# Nanobody substitutions against chemosensory protein CSP1

Target, chemosensory protein CSP1 from Endopterygota: MRLIFYSFLIYLAIADERYTTKYDNIDIDAVISTERLLQNYIKCLLDLVVCTEEGSELKKNMPDAIQNDCSKCSDKQKEGSDKLILYLINNKPEYWQLLEEKYDPTGENTKKFIEFKRMMTERTAMYATVSK

Starting nanobody and first template, numbered sequentially: QVQLQESGGGLVQPGGSLRLSCIASGRTLDDYIVGWFRQVPGKERTFVSGIRVARGSPYYVNSVKGRFTISRDRAKNTVYLQMNSLKPEDTAVYYCAATDVDTLDYYWGQGTQVTVSS

Co-folded model of the target and the binder:
Amino acid sequence: MRLIFYSFLIYLAIADERYTTKYDNIDIDAVISTERLLQNYIKCLLDLVVCTEEGSELKKNMPDAIQNDCSKCSDKQKEGSDKLILYLINNKPEYWQLLEEKYDPTGENTKKFIEFKRMMTERTAMYATVSK
Amino acid sequence: QVQLQESGGGLVQPGGSLRLSCIASGRTLDDYIVGWFRQVPGKERTFVSGIRVARGSPYYVNSVKGRFTISRDRAKNTVYLQMNSLKPEDTAVYYCAATDVDTLDYYWGQGTQVTVSS
């Protein structure tokens, strides 16, 4: 009886800690290359439209992706979010500004993200982009 | 629909200054992020600077930070790009673009030529 209660409590704590991987197969390259699809995705994140199921899941993990280095993400979720964030910063800075205002209003996490990617890229060429 | 008209381009010496204007009609710019883009012949249009008009929040690419200043005059429905310490590499056609903050659609001006040459 007591062991069952301990297992139940541990299960509840673990179950709330990570995001589902059901939508890990989203093709980020297709999203980036398709303006209408990208716009709908960004509108979902900005609360401008009703999200699809997969958009809702990404919206749940977007604050963590920006604010906490995607600590609750799978490796695929982190890889996809990093690719999307870098694309927006470099190619759609006006979309990134709207997301930054909502999810990183101090800009502190955006600075850390860019600096981290620059450090990783000093082994390979990488770009510096938009700043405030 | 918002309509944009750029002005203020021209020929200037290296180290000189120009002030570009982007005047809007049809809609207030308060619902937009206004950006300046530039294009060298044979290359893609690239972002230079932008401002969220309602908030006045500017941002810049690193190559122009400290030399260019974007600002807005909400009463005149106008965005300005003050370009100082101009270099030959700043030579391009400069476009004003308004990005609707709700639809994310772009609306473009016709462009104004900036030439930095001795």

All structures and outcomes here are computed predictions, and none comes from an assay.

## Arg52Ile and Thr99Glu

Q: What happens with Arg52Ile in CDR2 and Thr99Glu in CDR3?

A: The mutant is predicted to bind far worse, and no reliable complex emerges. Isoleucine cannot keep Arg52's salt bridge to target Glu101, while Glu99 would put a negative charge beside target Glu94. Either could be responsible.

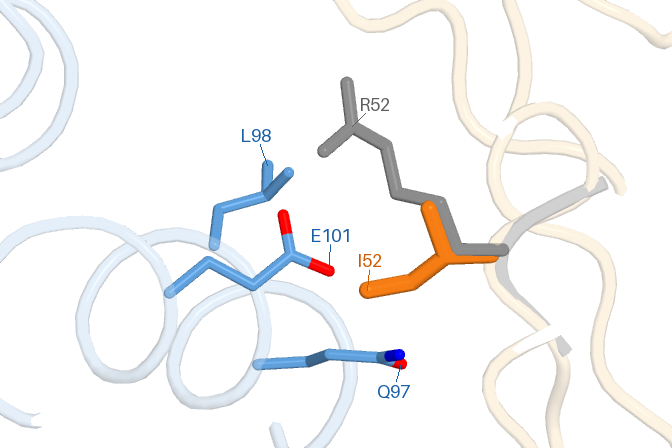
Arg52Ile near target Leu98 and Glu101, with the old side chain gray, the new one orange and target residues blue. The close-ups each come from a single predicted structure, whose polar contacts are dashed; the description keeps to bonds found in a majority of the models.

## Ser57Asp and Thr99Ala

Q: How does Ser57Asp in CDR2 fare with Thr99Ala?

A: Predicted affinity falls sharply, leaving the binding mode uncertain. Ser57 hydrogen-bonds to target Gln97 through a backbone contact, and Thr99 rests against target Glu94 and Tyr95. Aspartate adds negative charge near an acidic helix and alanine removes bulk, but this mutant cannot separate their effects.

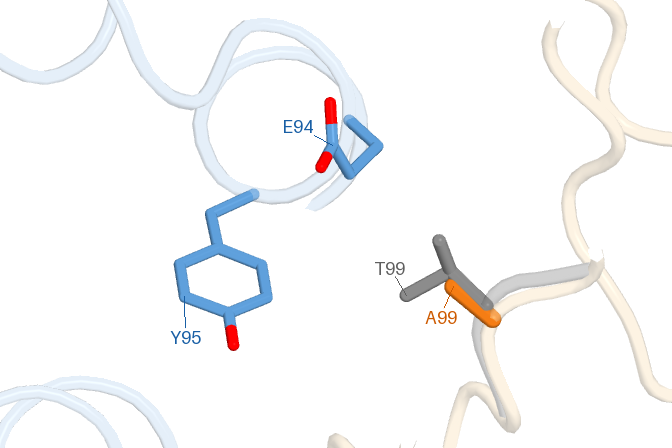
Thr99Ala beside target Glu94 and Tyr95.

## Tyr59Phe and Leu104Tyr

Q: What follows from Tyr59Phe in CDR2 plus Leu104Tyr in CDR3?

A: By the model, binding is much less likely, with no dependable placement. Phenylalanine lacks the hydroxyl that lets Tyr59 hydrogen-bond to target Gln97. Leu104 nestles among target Gln39, Ile42, Lys43 and Tyr95, where a tyrosine may be too large. Neither substitution can be singled out.

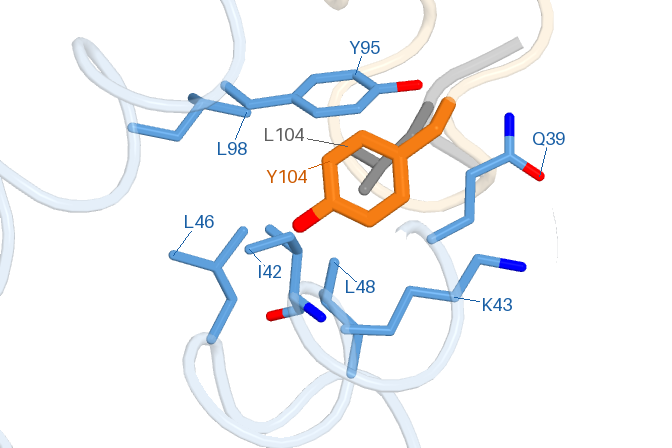
Leu104Tyr among target Gln39, Ile42, Lys43 and Tyr95.

## Arg52Thr

Q: What does Arg52Thr do on its own?

A: The predicted effect is strongly negative, and the complex is unresolved. Arg52 lies against target Leu98 and pairs with Glu101. Threonine is short and neutral, so both reach and charge probably matter here.

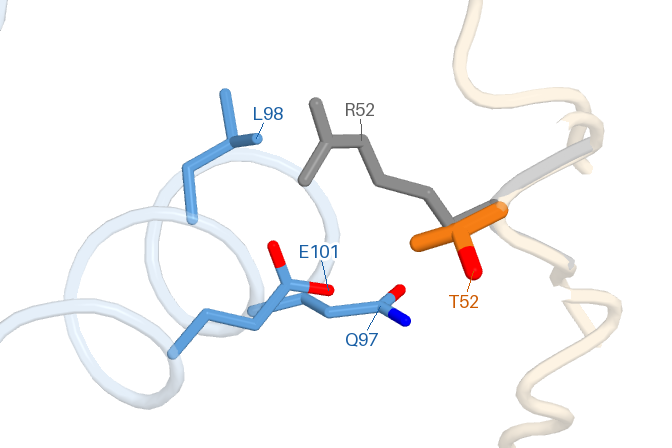
Arg52Thr near target Leu98 and Glu101.

## Thr99Ala

Q: And Thr99Ala by itself?

A: This mutant is predicted to bind far worse and finds no convincing position. Threonine's hydroxyl and methyl groups seem to supply a fit against target Glu94 and Tyr95 that alanine cannot. This alone could account for the earlier result with Ser57Asp.

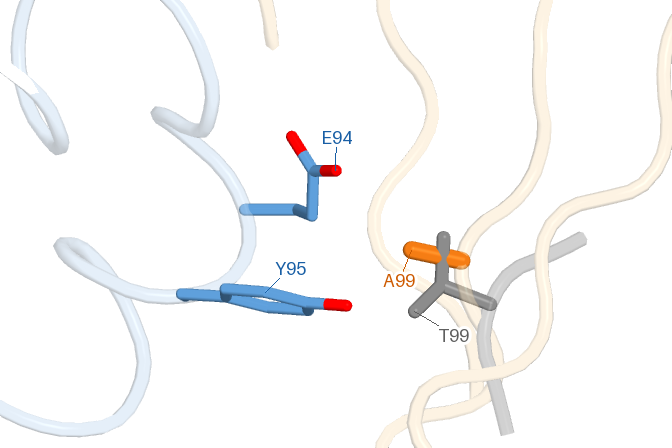
Thr99Ala next to target Glu94 and Tyr95.

## Ile33Leu and Leu104Ser

Q: What comes of Ile33Leu in CDR1 with Leu104Ser?

A: Predicted affinity drops steeply, and the model cannot settle on a complex. Ile33 sits against target Glu94, Gln97 and Leu98, and leucine reshapes that contact. Serine gives up most of Leu104's nonpolar surface beside target Ile42 and Tyr95. Both are plausible causes.

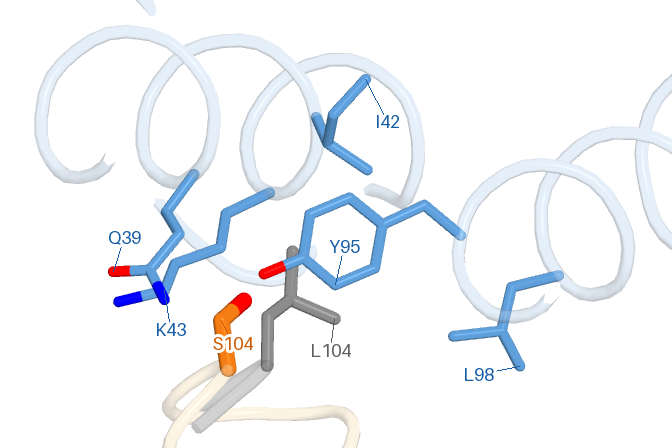
Leu104Ser among target Gln39, Ile42, Lys43 and Tyr95.

## Ile33Leu

Q: How does Ile33Leu fare alone?

A: It is far less likely to bind, by the model, which offers no trustworthy arrangement. Leucine matches isoleucine in size and hydrophobicity but branches farther from the backbone. The surface formed by target Glu94, Gln97 and Leu98 therefore appears sensitive to shape.

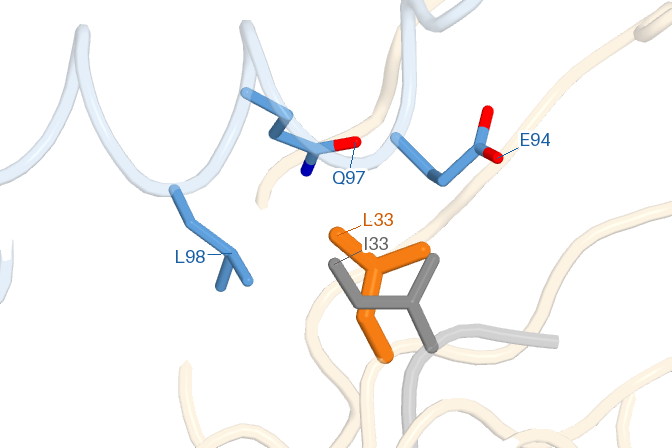
Ile33Leu against target Glu94, Gln97 and Leu98.

## Asp105Leu

Q: What is the effect of Asp105Leu in CDR3?

A: The predicted effect is strongly negative, with the nanobody's placement left in doubt. Asp105 hydrogen-bonds to target Gln39, which leucine's side chain cannot do. A hydrophobic group may be poorly suited to this polar spot.

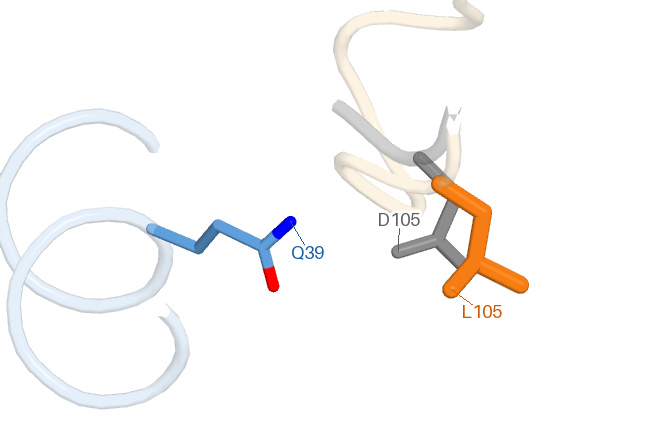
Asp105Leu beside target Gln39.

## Asp102Thr

Q: What does Asp102Thr in CDR3 change?

A: The mutant is predicted to bind better and becomes the template. Both side chains only graze target Lys43 and Leu48, so the contacts do not explain the gain.

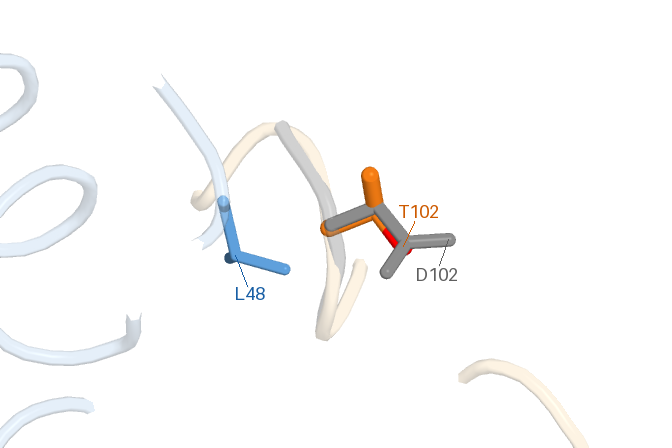
Asp102Thr near target Leu48.

## Tyr59Arg

Q: With Thr102 in place, how does Tyr59Arg fare?

A: Predicted affinity rises, and Arg59 joins the template. Like tyrosine, arginine lies along target Gln97 and Val130, but it adds a salt bridge to Glu100. That pairing probably outweighs its new contact with the similarly charged target Lys132.

Elsewhere, nanobody Ser57, Asn62 and Lys65 gain hydrogen bonds to target Gln97, Thr129 and Ser131, respectively. Nanobody Phe37 and Tyr106 lose some packing, and Asp105 loses its bond to target Gln39, so that bond appears dispensable.

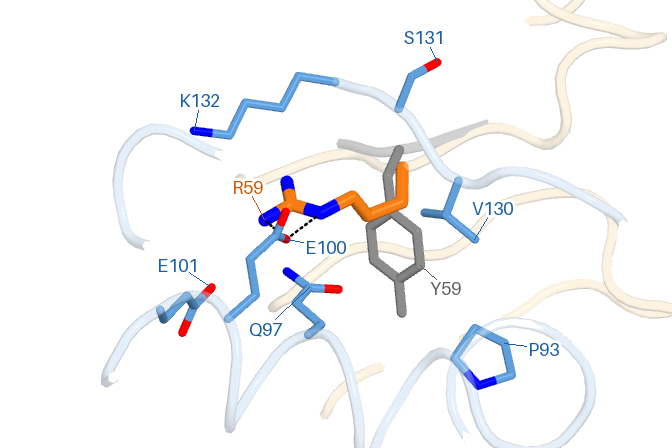
Tyr59Arg near target Gln97, Glu100, Val130 and Lys132.

## Leu104Gln

Q: What happens with Leu104Gln?

A: Binding becomes much less likely, by the model, and no clear complex forms. Glutamine could still make Leu104's backbone hydrogen bonds, but it brings a polar amide to the site beside target Ile42 and Tyr95. The loss suggests that this site needs nonpolar packing.

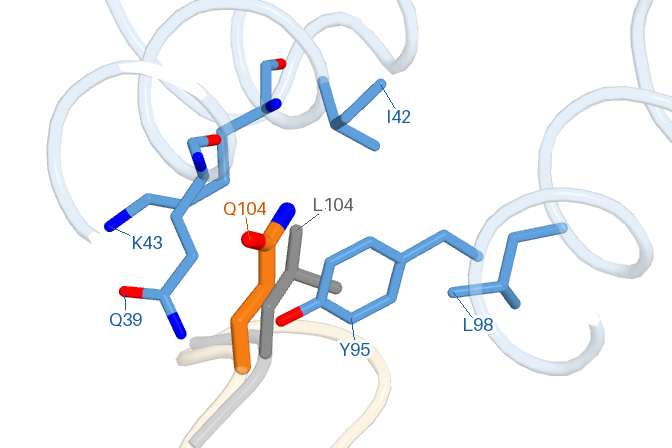
Leu104Gln among target Gln39, Ile42, Lys43 and Tyr95.

## Asp105Glu

Q: What does Asp105Glu do?

A: Predicted affinity is about the same, and the template keeps aspartate. Asp105 now only brushes target Gln39, whereas the longer glutamate reaches a salt bridge with target Arg36. Nanobody Asn62 and Lys65 lose hydrogen bonds to the target's tail, perhaps offsetting that gain.

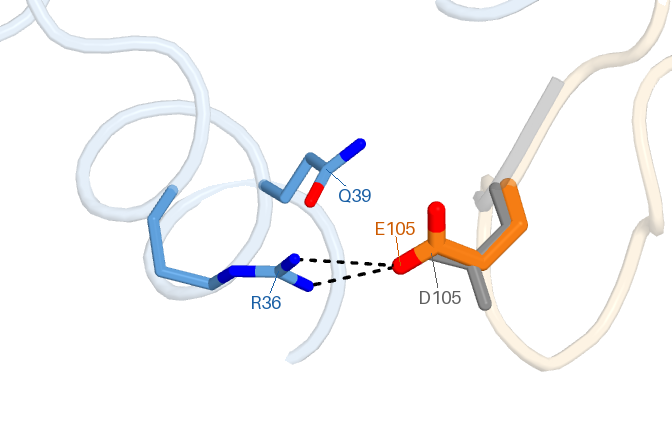
Asp105Glu near target Arg36 and Gln39.

## Ser57Arg

Q: How does Ser57Arg fare?

A: It is predicted to bind worse. The backbone hydrogen bond to target Gln97 disappears, and arginine merely skims Gln97 and Pro105 without forming a salt bridge. Nanobody Phe47 and Arg59 also lose contact with the target's tail. A small residue probably seats this loop better.

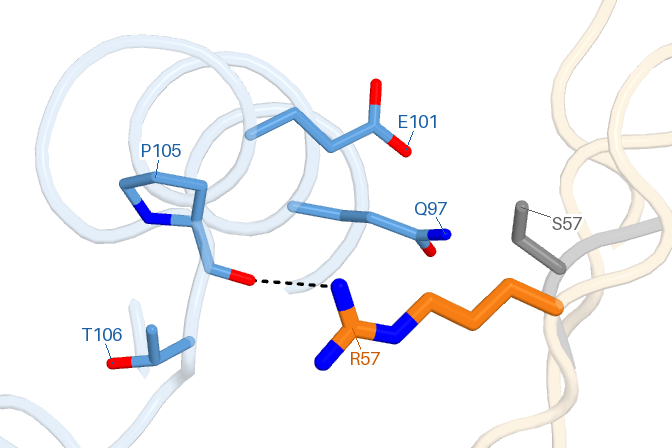
Ser57Arg near target Gln97, Glu101 and Pro105.

## Thr102Ser

Q: What follows from Thr102Ser?

A: The predicted effect is roughly neutral, so threonine stays. Serine keeps a faint contact with target Leu48, while nanobody Thr99 and Leu104 lose contacts with target Tyr95. Threonine's methyl group seems to matter little at this peripheral position.

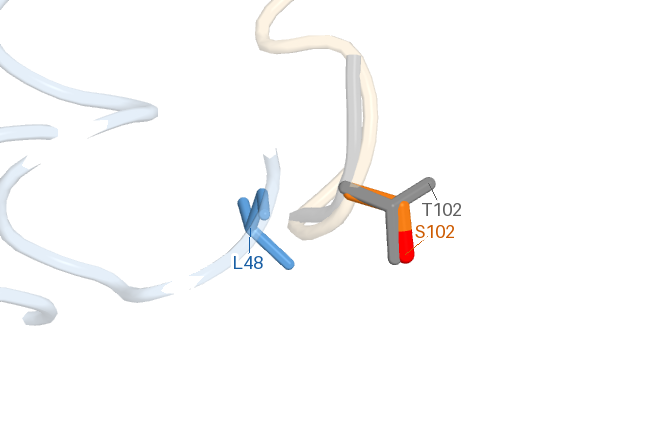
Thr102Ser near target Leu48.

## Ile33Thr

Q: What is the effect of Ile33Thr?

A: Predicted affinity falls sharply. Threonine branches like isoleucine but is smaller and polar, and it hardly reaches target Glu94, Gln97 and Leu98. Nanobody Arg52 gains packing on target Glu101, while Phe47 and Arg59 lose contact with the target's tail. Taken with Ile33Leu, this suggests the site needs both isoleucine's shape and its nonpolar bulk.

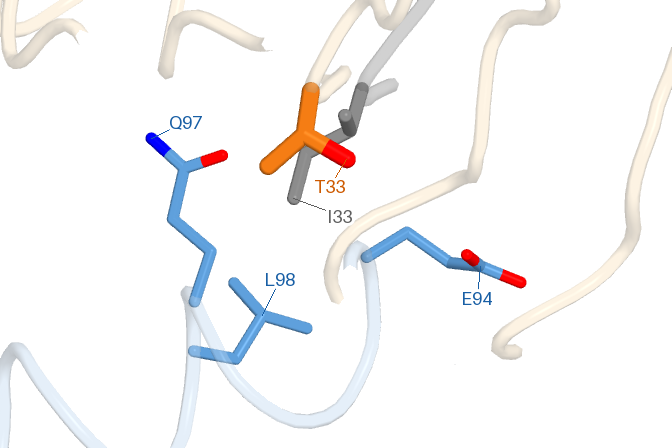
Ile33Thr beside target Glu94, Gln97 and Leu98.

## Asp105Glu and Tyr106Arg

Q: What comes of Asp105Glu with Tyr106Arg in CDR3?

A: The mutant is predicted to bind better, and both substitutions enter the template. Tyr106 made only glancing contacts. Arg106 forms a salt bridge with target Glu94 and hydrogen-bonds to the backbone of Asn91, despite the positive Lys92 nearby. Glu105 only grazes target Gln39 and was neutral alone, so arginine is the likelier source of the gain.

Nanobody Ser57 and Thr99 also gain hydrogen bonds to target Glu101 and Glu94, respectively. Thr99 loses its packing on target Tyr95, and Leu104 its backbone bond to target Gln39.

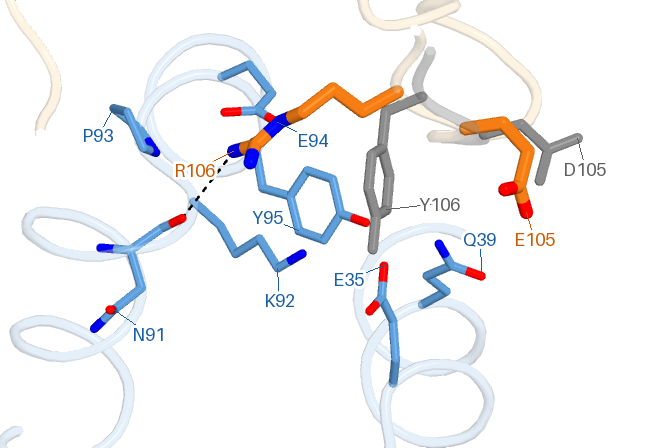
Asp105Glu and Tyr106Arg near target Gln39, Asn91, Lys92 and Glu94.

## What CSP1 wants from a binder

The best design carries Asp102Thr, Tyr59Arg, Asp105Glu and Tyr106Arg. It is predicted to bind far better than the starting nanobody, with a confidently modelled interface.

Final sequence: QVQLQESGGGLVQPGGSLRLSCIASGRTLDDYIVGWFRQVPGKERTFVSGIRVARGSPRYVNSVKGRFTISRDRAKNTVYLQMNSLKPEDTAVYYCAATDVTTLERYWGQGTQVTVSS

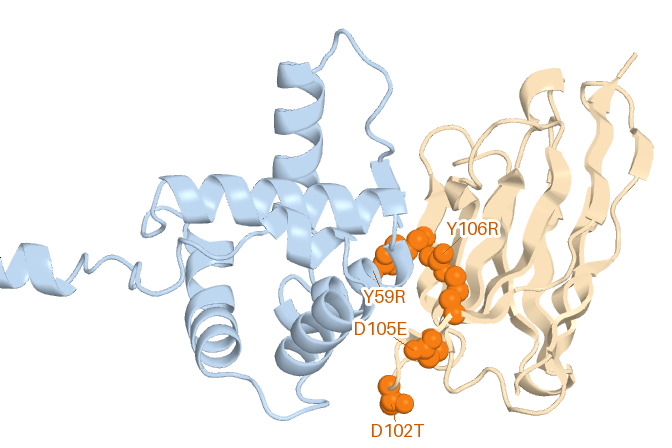
The final complex, with the target pale blue, the nanobody pale orange and side chains that differ from the start as orange spheres.

The predictions favor arginines that reach the target's acidic helix: nanobody Arg52 and Arg55 pair with Glu101, Arg59 with Glu100, and Arg106 with Glu94. They also favor closely fitted nonpolar side chains, with nanobody Ile33 against target Leu98 and Leu104 against target Ile42 and Tyr95. Nanobody Val101 adds packing on target Leu98, and framework Phe37 and Phe47 cover target Pro93.

On the nanobody, the preferred residues are threonine at 99, serine at 57, threonine or serine at 102, and either acid at 105. The predictions argue against shortening Arg52 or Thr99, reshaping Ile33, making Leu104 polar, or placing leucine at 105. Added positive charge appears useful only where it finds a partner, which arginine at 57 does not.